# Reading a nanobody interface with glycine cleavage system H protein

Our starting design is a nanobody that lies against the strands and loops of its target, the glycine cleavage system H protein from Tepidiphilus, using its framework and its CDR2 and CDR3 loops. All structures and binding effects here are computed, not measured.

Starting nanobody: QVQLQESGGGLVQAGGSLRLSCAASGQTLSDYTVGWFRQAPGKEREFVALINAKSHSTYYADSVQGRFTISRDNAETTVYLQMNSLKPEDTAVYYCAAHDPGRRRRSGNSDYWGQGTQVTVSS

Target: MNPTPHDRFYLPTHQWLRREDGGAFTLGITDHAQRELGDIVYVQLPEPGQHLEAGDVLAVVESVKVASEILCPFPATVVAVNEEARERPERLNEAPYEVWLVQLLPDDGASMPALLDARSYDELLCA

Predicted starting complex, target first:
Amino acid sequence: MNPTPHDRFYLPTHQWLRREDGGAFTLGITDHAQRELGDIVYVQLPEPGQHLEAGDVLAVVESVKVASEILCPFPATVVAVNEEARERPERLNEAPYEVWLVQLLPDDGASMPALLDARSYDELLCA
Amino acid sequence: QVQLQESGGGLVQAGGSLRLSCAASGQTLSDYTVGWFRQAPGKEREFVALINAKSHSTYYADSVQGRFTISRDNAETTVYLQMNSLKPEDTAVYYCAAHDPGRRRRSGNSDYWGQGTQVTVSS
């Protein structure tokens, strides 16, 4: 079990978002998400430069049990993707808080979803 | 429909400078967030710099921070990438891309790309 980091925000859909200098967010899946998925065997990522609306599929994470679509949380431009996650998908099971998926730069004036801190996310998991 | 054209690429010695331009045929880029991306042979395309439509705030990849500057001309018809202190690892095809942040994507494409301009930095 990997403890929930306090340096980032969380979504009820089990992604984490860490704000970077310059306004971009790094996005990954939580330890809860990787445990629910089981052994991850495939990750599909977008292209740098691609623009996504809120609710667009930004990634697909496939396990031996199920495929999970990761939805873009706000209108954004993809500024980076993590090739380690694509090349070694099992790293998401091993280190979900180290192995990120994408970096997103939100559009100017983008409506941000409600973001949970680590404590609020842990409370959601216990409900 | 936005048609983008890059210009200003070429051959330059390490330590030199180049200025790339990105313009749209017959219109301004004032409503568009514009980014520069690059791709070297055998490598994945990578982000270089971006300038937002409204705020004009800028964002740079770590590898170019302090050396490259993205800007708009006063009429906002052209977006520039000023590239200083060029290194051989900056050699790539450079693309500009534009997106209208106020436009919902229903039945139209809001992402536009140029055809690219070659930058070659010799050692």
């Amino acid at each position: 079990m990997n403890p929930t980091p306090h340096d980032r925000f969380y979504l009820p859909t089990h992604q984490w978002l860490r704000r970077e200098d310059g306004g971009a967010f790094t996005l990954g899946i939580t330890d809860h998400a990787q445990r629910e998925l089981g052994d991850i065997v495939y990750v599909q990522l977008p292209e740098p430069g691609q623009h996504l609306e809120a609710g667009d599929v930004l990634a697909v994470v496939e396990s031996v049990k199920v495929a999970s679509e990761i939805l873009c949380p706000f209108p954004a431009t993809v500024v980076a993707v993590n090739e380690e996650a694509r090349e070694r998908p099992e790293r998401l099971n091993e280190a979900p808080y180290e192995v990120w998926l994408v970096q997103l730069l939100p559009d100017d004036g983008a409506s941000m979803p409600a973001l949970l801190d680590a404590r609020s996310y842990d409370e959601l998991l216990c409900a | 429909q936005v048609q983008l054209q890059e210009s200003g690429g070429g051959l330059v010695q390490a330590g030199g400078s180049l200025r790339l331009s990105c313009a749209a045929s017959g219109q301004t880029l004032s409503d568009y967030t514009v980014g520069w991306f690059r791709q070297a042979p055998g490598k994945e395309r990578e982000f270089v710099a971006l300038i937002n439509a409204k705020s004009h705030s800028t964002y740079y990849a770590d590898s170019v921070q302090g050396r490259f500057t993205i800007s708009r001309d006063n009429a906002e018809t052209t977006v520039y990438l000023q590239m200083n202190s060029l290194k051989p690892e900056d050699t790539a095809v450079y693309y500009c891309a534009a997106h209208d942040p106020g436009r919902r994507r229903r039945s139209g494409n809001s992402d536009y790309w140029g055809q690219g301009t070659q930058v070659t930095v010799s050692s």

Numbering runs sequentially along each chain, without an antibody scheme. The binder's framework residues Phe37, Arg45 and Trp113 gather around target Pro48 and Gly49, while Phe47 covers target Val79. In CDR2, Leu50 and Tyr59 meet target Leu105, and Asn52 and Ser55 reach target Asp108. In CDR3, His99 hydrogen-bonds to target His51, and Arg105 forms a salt bridge with target Asp56.

Each mutant is built from, and compared with, the best design so far, which we call the baseline.

## 1. Asp111Asn

Binder Asp111, in CDR3, has no lasting contact with the target. What happens when Asp111Asn keeps its shape but removes its charge?

Result: Predicted binding is stronger, and this mutant becomes the baseline. Asn111 hydrogen-bonds to the backbone of target Gly49, and binder His99 gains a hydrogen bond to target Asp107. The site is rich in acidic residues, so shedding a negative charge may matter more than either bond.

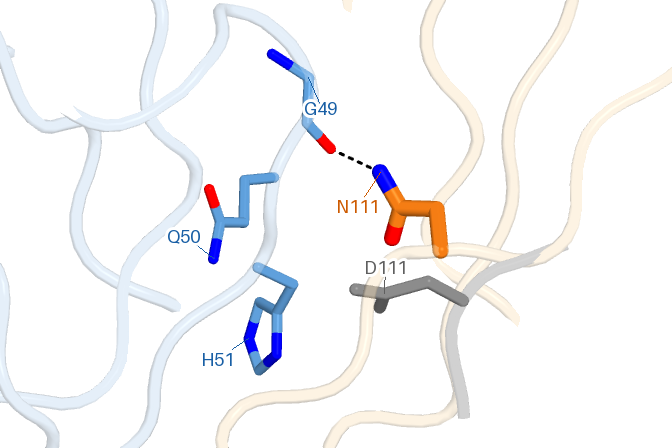
Asp111Asn near target Gly49, Gln50 and His51, with the old side chain gray, the new one orange and target residues blue. The close-ups each come from a single predicted structure, whose polar contacts are dashed; only those that persist from model to model count as bonds in the text.

## 2. Ser110Leu

Next door, binder Ser110 only grazes target Gln50 and His51. How does the larger, nonpolar side chain of Ser110Leu fare?

Result: The modelled interaction gets weaker, so serine stays. Leu110 finds no stable partner, and although binder Asn111 now touches target His51, the bond from binder His99 to target Asp107 disappears. Leucine may be too bulky for this polar spot.

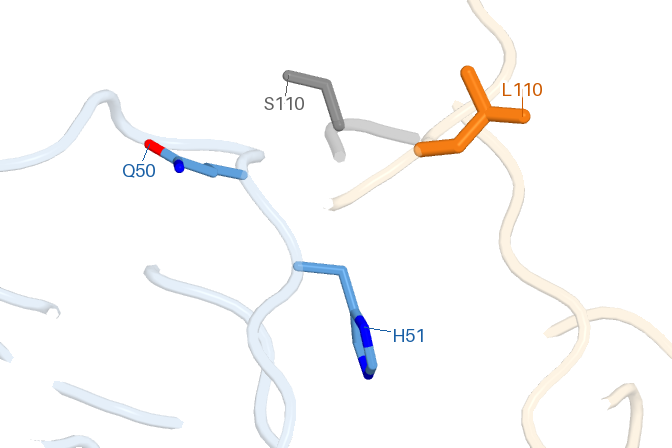
Ser110Leu beside target Gln50 and His51.

## 3. Asn111Tyr

Binder Asn111 hydrogen-bonds to the backbone of target Gly49. What follows when Asn111Tyr puts an aromatic ring there?

Result: Predicted binding is about the same, and we keep asparagine. Tyr111 rests against target His51 and Thr77 and hydrogen-bonds to the latter, while binder His99 loses its bond to target Asp107. The new contacts may offset the old, or being uncharged may be what counts here.

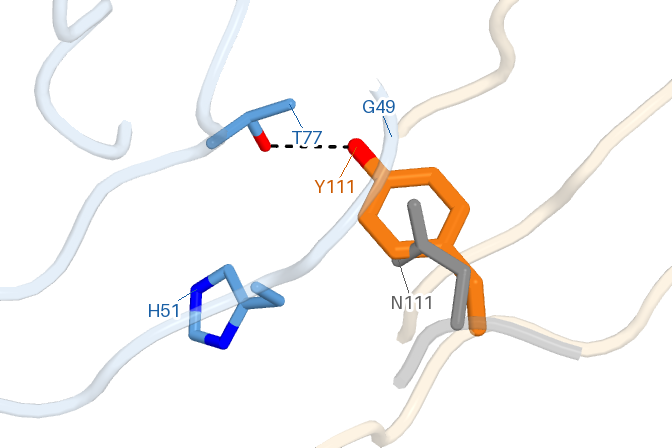
Asn111Tyr with target Gly49, His51 and Thr77.

## 4. Ser55His

In CDR2, binder Ser55 hydrogen-bonds to target Asp108 through its backbone and its side chain. Histidine can also donate a hydrogen bond, so what does Ser55His do?

Result: Predicted binding is much weaker, and the replacement is dropped. His55 keeps the backbone bond, but its ring merely leans on Asp108, and binder His99 loses its bond to target Asp107. Serine's short hydroxyl probably meets the carboxylate in a way a longer side chain cannot.

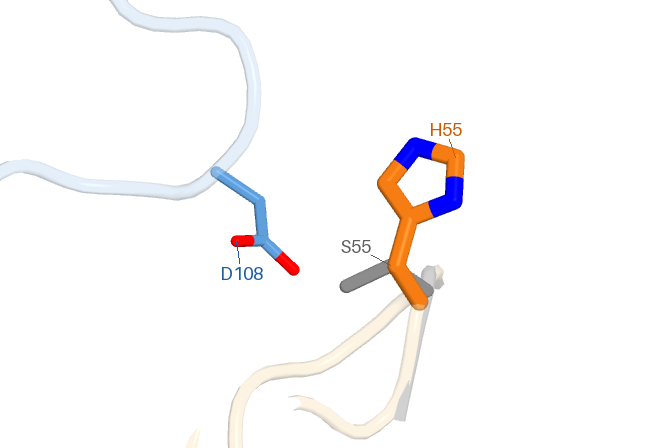
Ser55His next to target Asp108.

## 5. Asn109Tyr

Binder Asn109, in CDR3, just brushes target His51. What would you expect from the broad ring of Asn109Tyr?

Result: The baseline stands, because the modelled interaction gets weaker. Tyr109 makes no persistent target contact, though binder Arg105 gains a hydrogen bond to the backbone of target His51. These contacts do not explain the loss; perhaps asparagine supports the loop's shape.

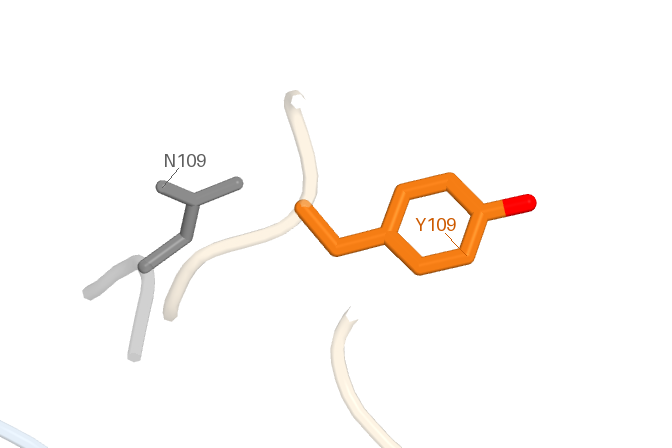
Asn109Tyr, with the old binder laid onto the new pose and no target residue close enough to draw.

## 6. Tyr59Ser

Binder Tyr59, in CDR2, lies across target Gly22, Ala24 and Leu105. Where does trimming it with Tyr59Ser leave us?

Result: The modelled interaction is essentially unchanged, and tyrosine remains. Ser59 touches only Leu105. Binder Ser55 loses its backbone bond to target Asp108, binder His99 loses its bond to target Asp107, and binder Glu44 settles against target Glu83. The ring appears to contribute less than its footprint suggests.

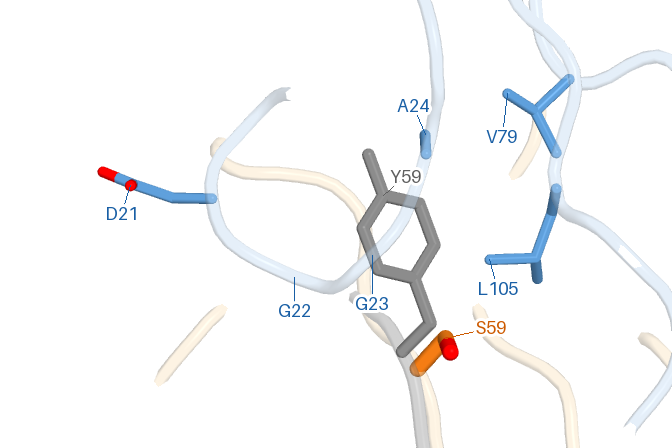
Tyr59Ser among target residues including Gly22, Ala24, Val79 and Leu105.

## 7. Asn109Phe

Return to binder Asn109 and its faint contact with target His51. How does Asn109Phe, a ring without a hydroxyl, compare with the baseline?

Result: Predicted binding is far weaker, so asparagine stays. Phe109 also only skims His51, leaving the contacts uninformative. Taken with tyrosine, this suggests that the loop accommodates a small polar residue here more readily than an aromatic one.

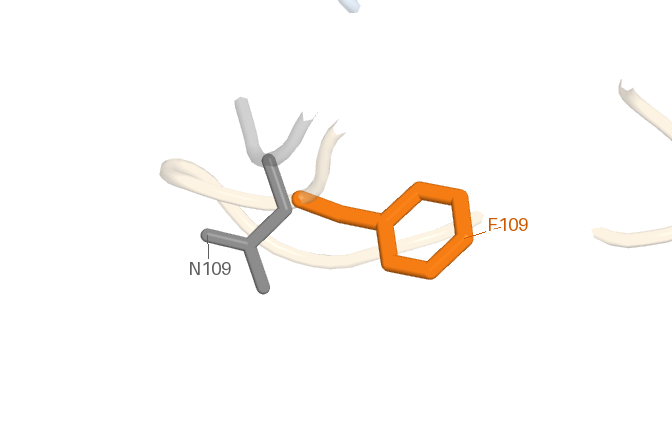
Asn109Phe, with no target residue near enough to be shown.

## 8. Arg104Pro

Binder Arg104, in CDR3, forms a salt bridge with target Glu53 in the baseline. What comes of Arg104Pro, which exchanges a flexible, charged chain for a rigid ring?

Result: The modelled interaction gets stronger, and Pro104 joins Asn111 in the baseline. Proline sits against Glu53 without the salt bridge. It may steady the loop by restricting the backbone, and a salt bridge can be worth little when water competes for its charges.

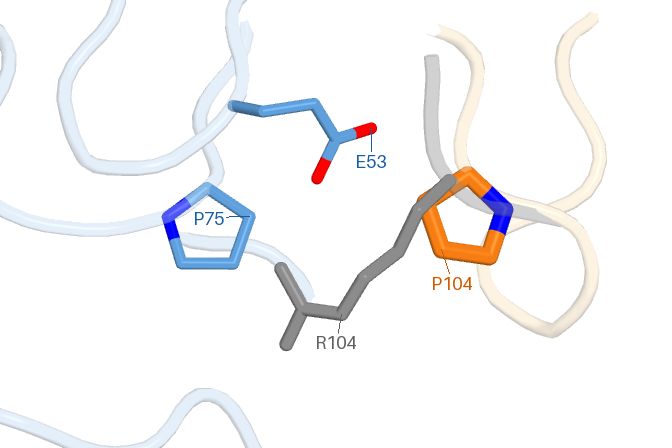
Arg104Pro with target Glu53 and Pro75.

## 9. Tyr59Trp

Binder Tyr59 now contacts target Gly22, Ala24, Val79 and Leu105. What does enlarging its ring through Tyr59Trp bring?

Result: Predicted binding is weaker, and we retain tyrosine. Trp59 keeps Gly22, Ala24 and Leu105 but trades Val79 for target Asp21. Exchanging a nonpolar neighbour for a charged one may be unfavourable, and the position seems to tolerate shrinking better than growth.

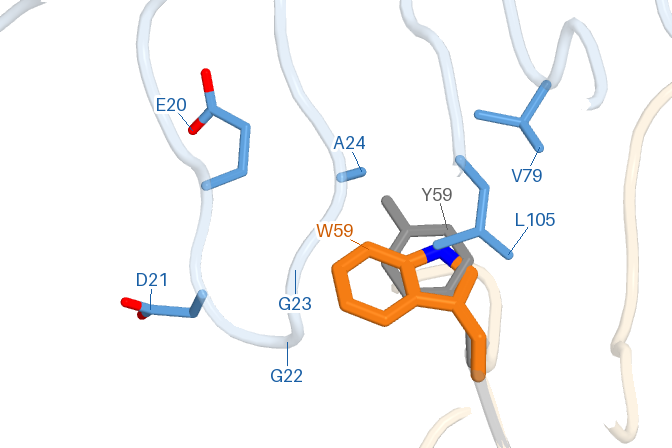
Tyr59Trp among target residues including Asp21, Gly22, Ala24, Val79 and Leu105.

## 10. Asn52Gln

Binder Asn52, in CDR2, rests against target Asp108. Does it matter that Asn52Gln lengthens the side chain by one carbon?

Result: Predicted binding is stronger, and Gln52 is carried forward. It still touches Asp108 and adds a hydrogen bond to the backbone of target Pro106, while binder Tyr59 lets go of target Ala24 and Val79. The extra length probably brings a neutral amide within reach of that backbone.

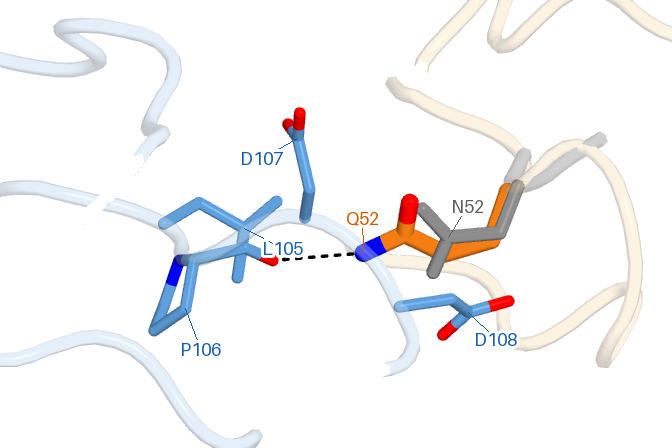
Asn52Gln alongside target Leu105, Pro106, Asp107 and Asp108.

## 11. Ser110Leu

In the present baseline, binder Ser110 lies against target His51 and hydrogen-bonds to it. What does Ser110Leu do in this setting?

Result: This time the modelled interaction gets much weaker, and serine is kept. Leu110 again has no stable contact, although the backbone of binder Lys54 gains a hydrogen bond to target Asp108. The penalty is probably larger because serine now has a hydrogen bond to lose.

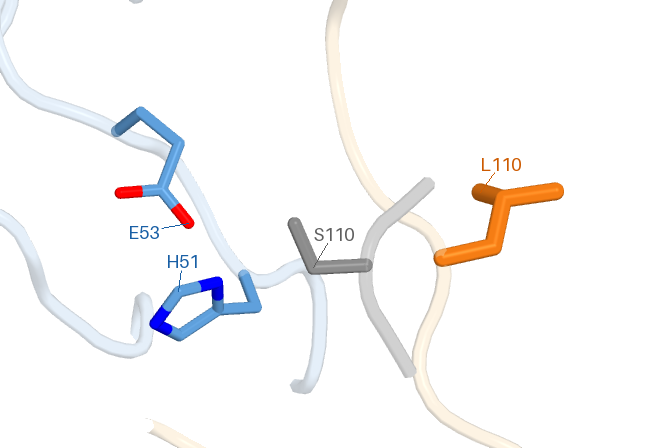
Ser110Leu near target His51 and Glu53.

## 12. Ser55Lys

Binder Ser55 holds target Asp108 through backbone and side-chain hydrogen bonds. What happens when Ser55Lys offers that acid a positive charge?

Result: Predicted binding is far weaker, leaving the baseline as it is. Lys55 touches Asp108 but forms neither a hydrogen bond nor a salt bridge. As with histidine, the likely problem is geometry: an opposite charge does not ensure a fit.

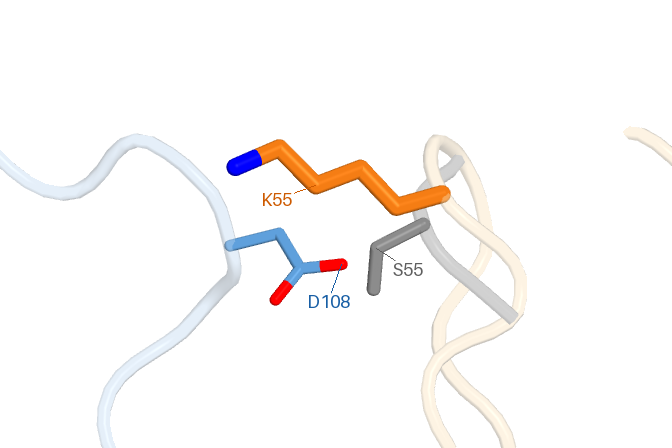
Ser55Lys beside target Asp108.

## 13. Gln52Arg

Binder Gln52 hydrogen-bonds to the backbone of target Pro106 and touches target Asp108. How does the longer, positive side chain of Gln52Arg fare?

Result: The modelled interaction gets much weaker, so glutamine stays. Arg52 preserves those contacts and even adds target Leu105, so the contacts do not account for the drop. Confining a large charged group here may cost more than it returns.

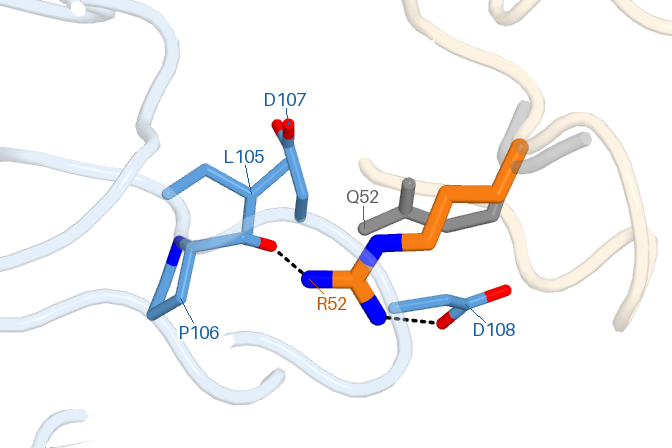
Gln52Arg with target Leu105, Pro106, Asp107 and Asp108.

## 14. His99Ser

Binder His99, in CDR3, nestles against target His51 and Asp107 and hydrogen-bonds to each. What follows from His99Ser, a smaller but still polar replacement?

Result: Predicted binding is much weaker, and histidine is retained. The mutant cannot be placed reliably on the target, so we cannot read its contacts. Serine is plausibly too short to bridge those target residues.

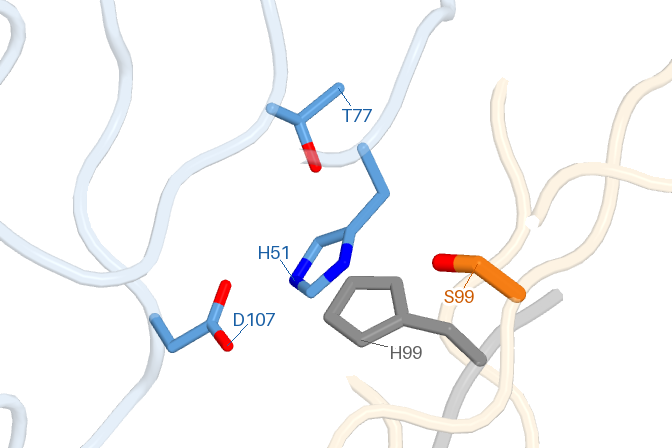
His99Ser with target His51, Thr77 and Asp107.

## 15. Asn111Met

Binder Asn111 still hydrogen-bonds to the backbone of target Gly49. What changes when Asn111Met substitutes a flexible, nonpolar chain?

Result: Predicted binding holds roughly level, and the baseline keeps asparagine. Met111 touches target Thr77 instead, and binder Ser110 no longer lies snugly against target His51. Asparagine, tyrosine and methionine fare alike with different contacts, which suggests that losing aspartate's charge is the main benefit.

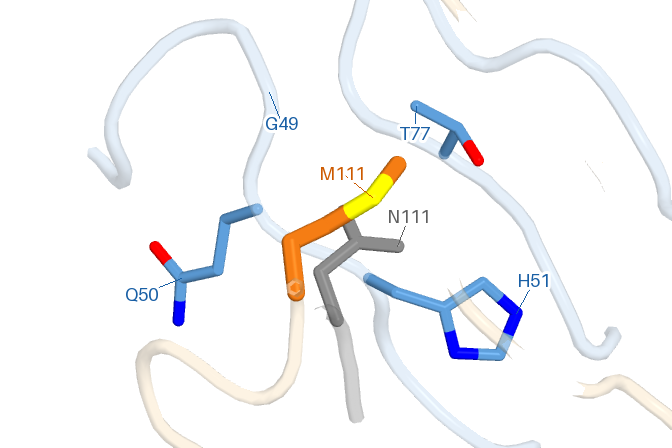
Asn111Met near target Gly49, Gln50, His51 and Thr77.

## What this target wants from a binder

The best design is mutant 10, which combines Asn52Gln, Arg104Pro and Asp111Asn. Its predicted binding is much stronger than the starting design's, though confidence in the modelled interface is only moderate.

Final nanobody: QVQLQESGGGLVQAGGSLRLSCAASGQTLSDYTVGWFRQAPGKEREFVALIQAKSHSTYYADSVQGRFTISRDNAETTVYLQMNSLKPEDTAVYYCAAHDPGRPRRSGNSNYWGQGTQVTVSS

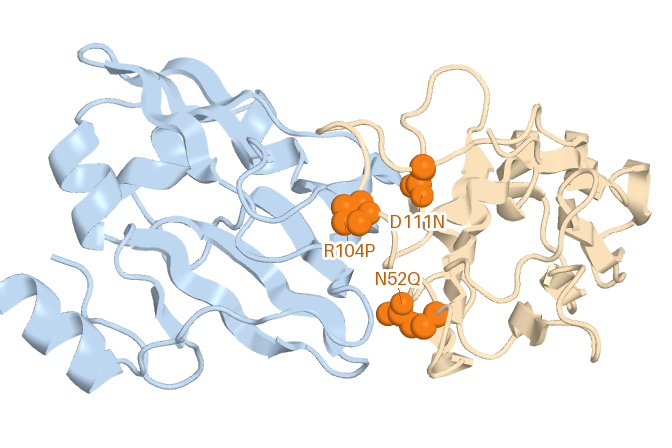
The whole final complex, with the target pale blue, the binder pale orange and side chains that differ from the start as orange spheres.

The predictions favour well-fitted polar side chains at the heart of the interface. Binder His99 bridges target His51 and Asp107, small serines at binder positions 55 and 110 bond to target Asp108 and His51 respectively, and binder Gln52 reaches the backbone of target Pro106. In CDR3, they also favour proline at 104, asparagine at 109 and an uncharged residue at 111. Binder Phe37, Phe47, Leu50 and Trp113 supply nonpolar contact, and binder Arg45 pairs with target Glu47, though no mutant tests these.

The predictions argue against bulky replacements at binder positions 55 and 110, aromatic rings at 109, tryptophan at 59 (where tyrosine or serine serves) and shrinking His99 to serine. Acidic as this site is, they also disfavour lysine at 55 and arginine at 52, preferring neutral hydrogen-bonding groups of suitable length.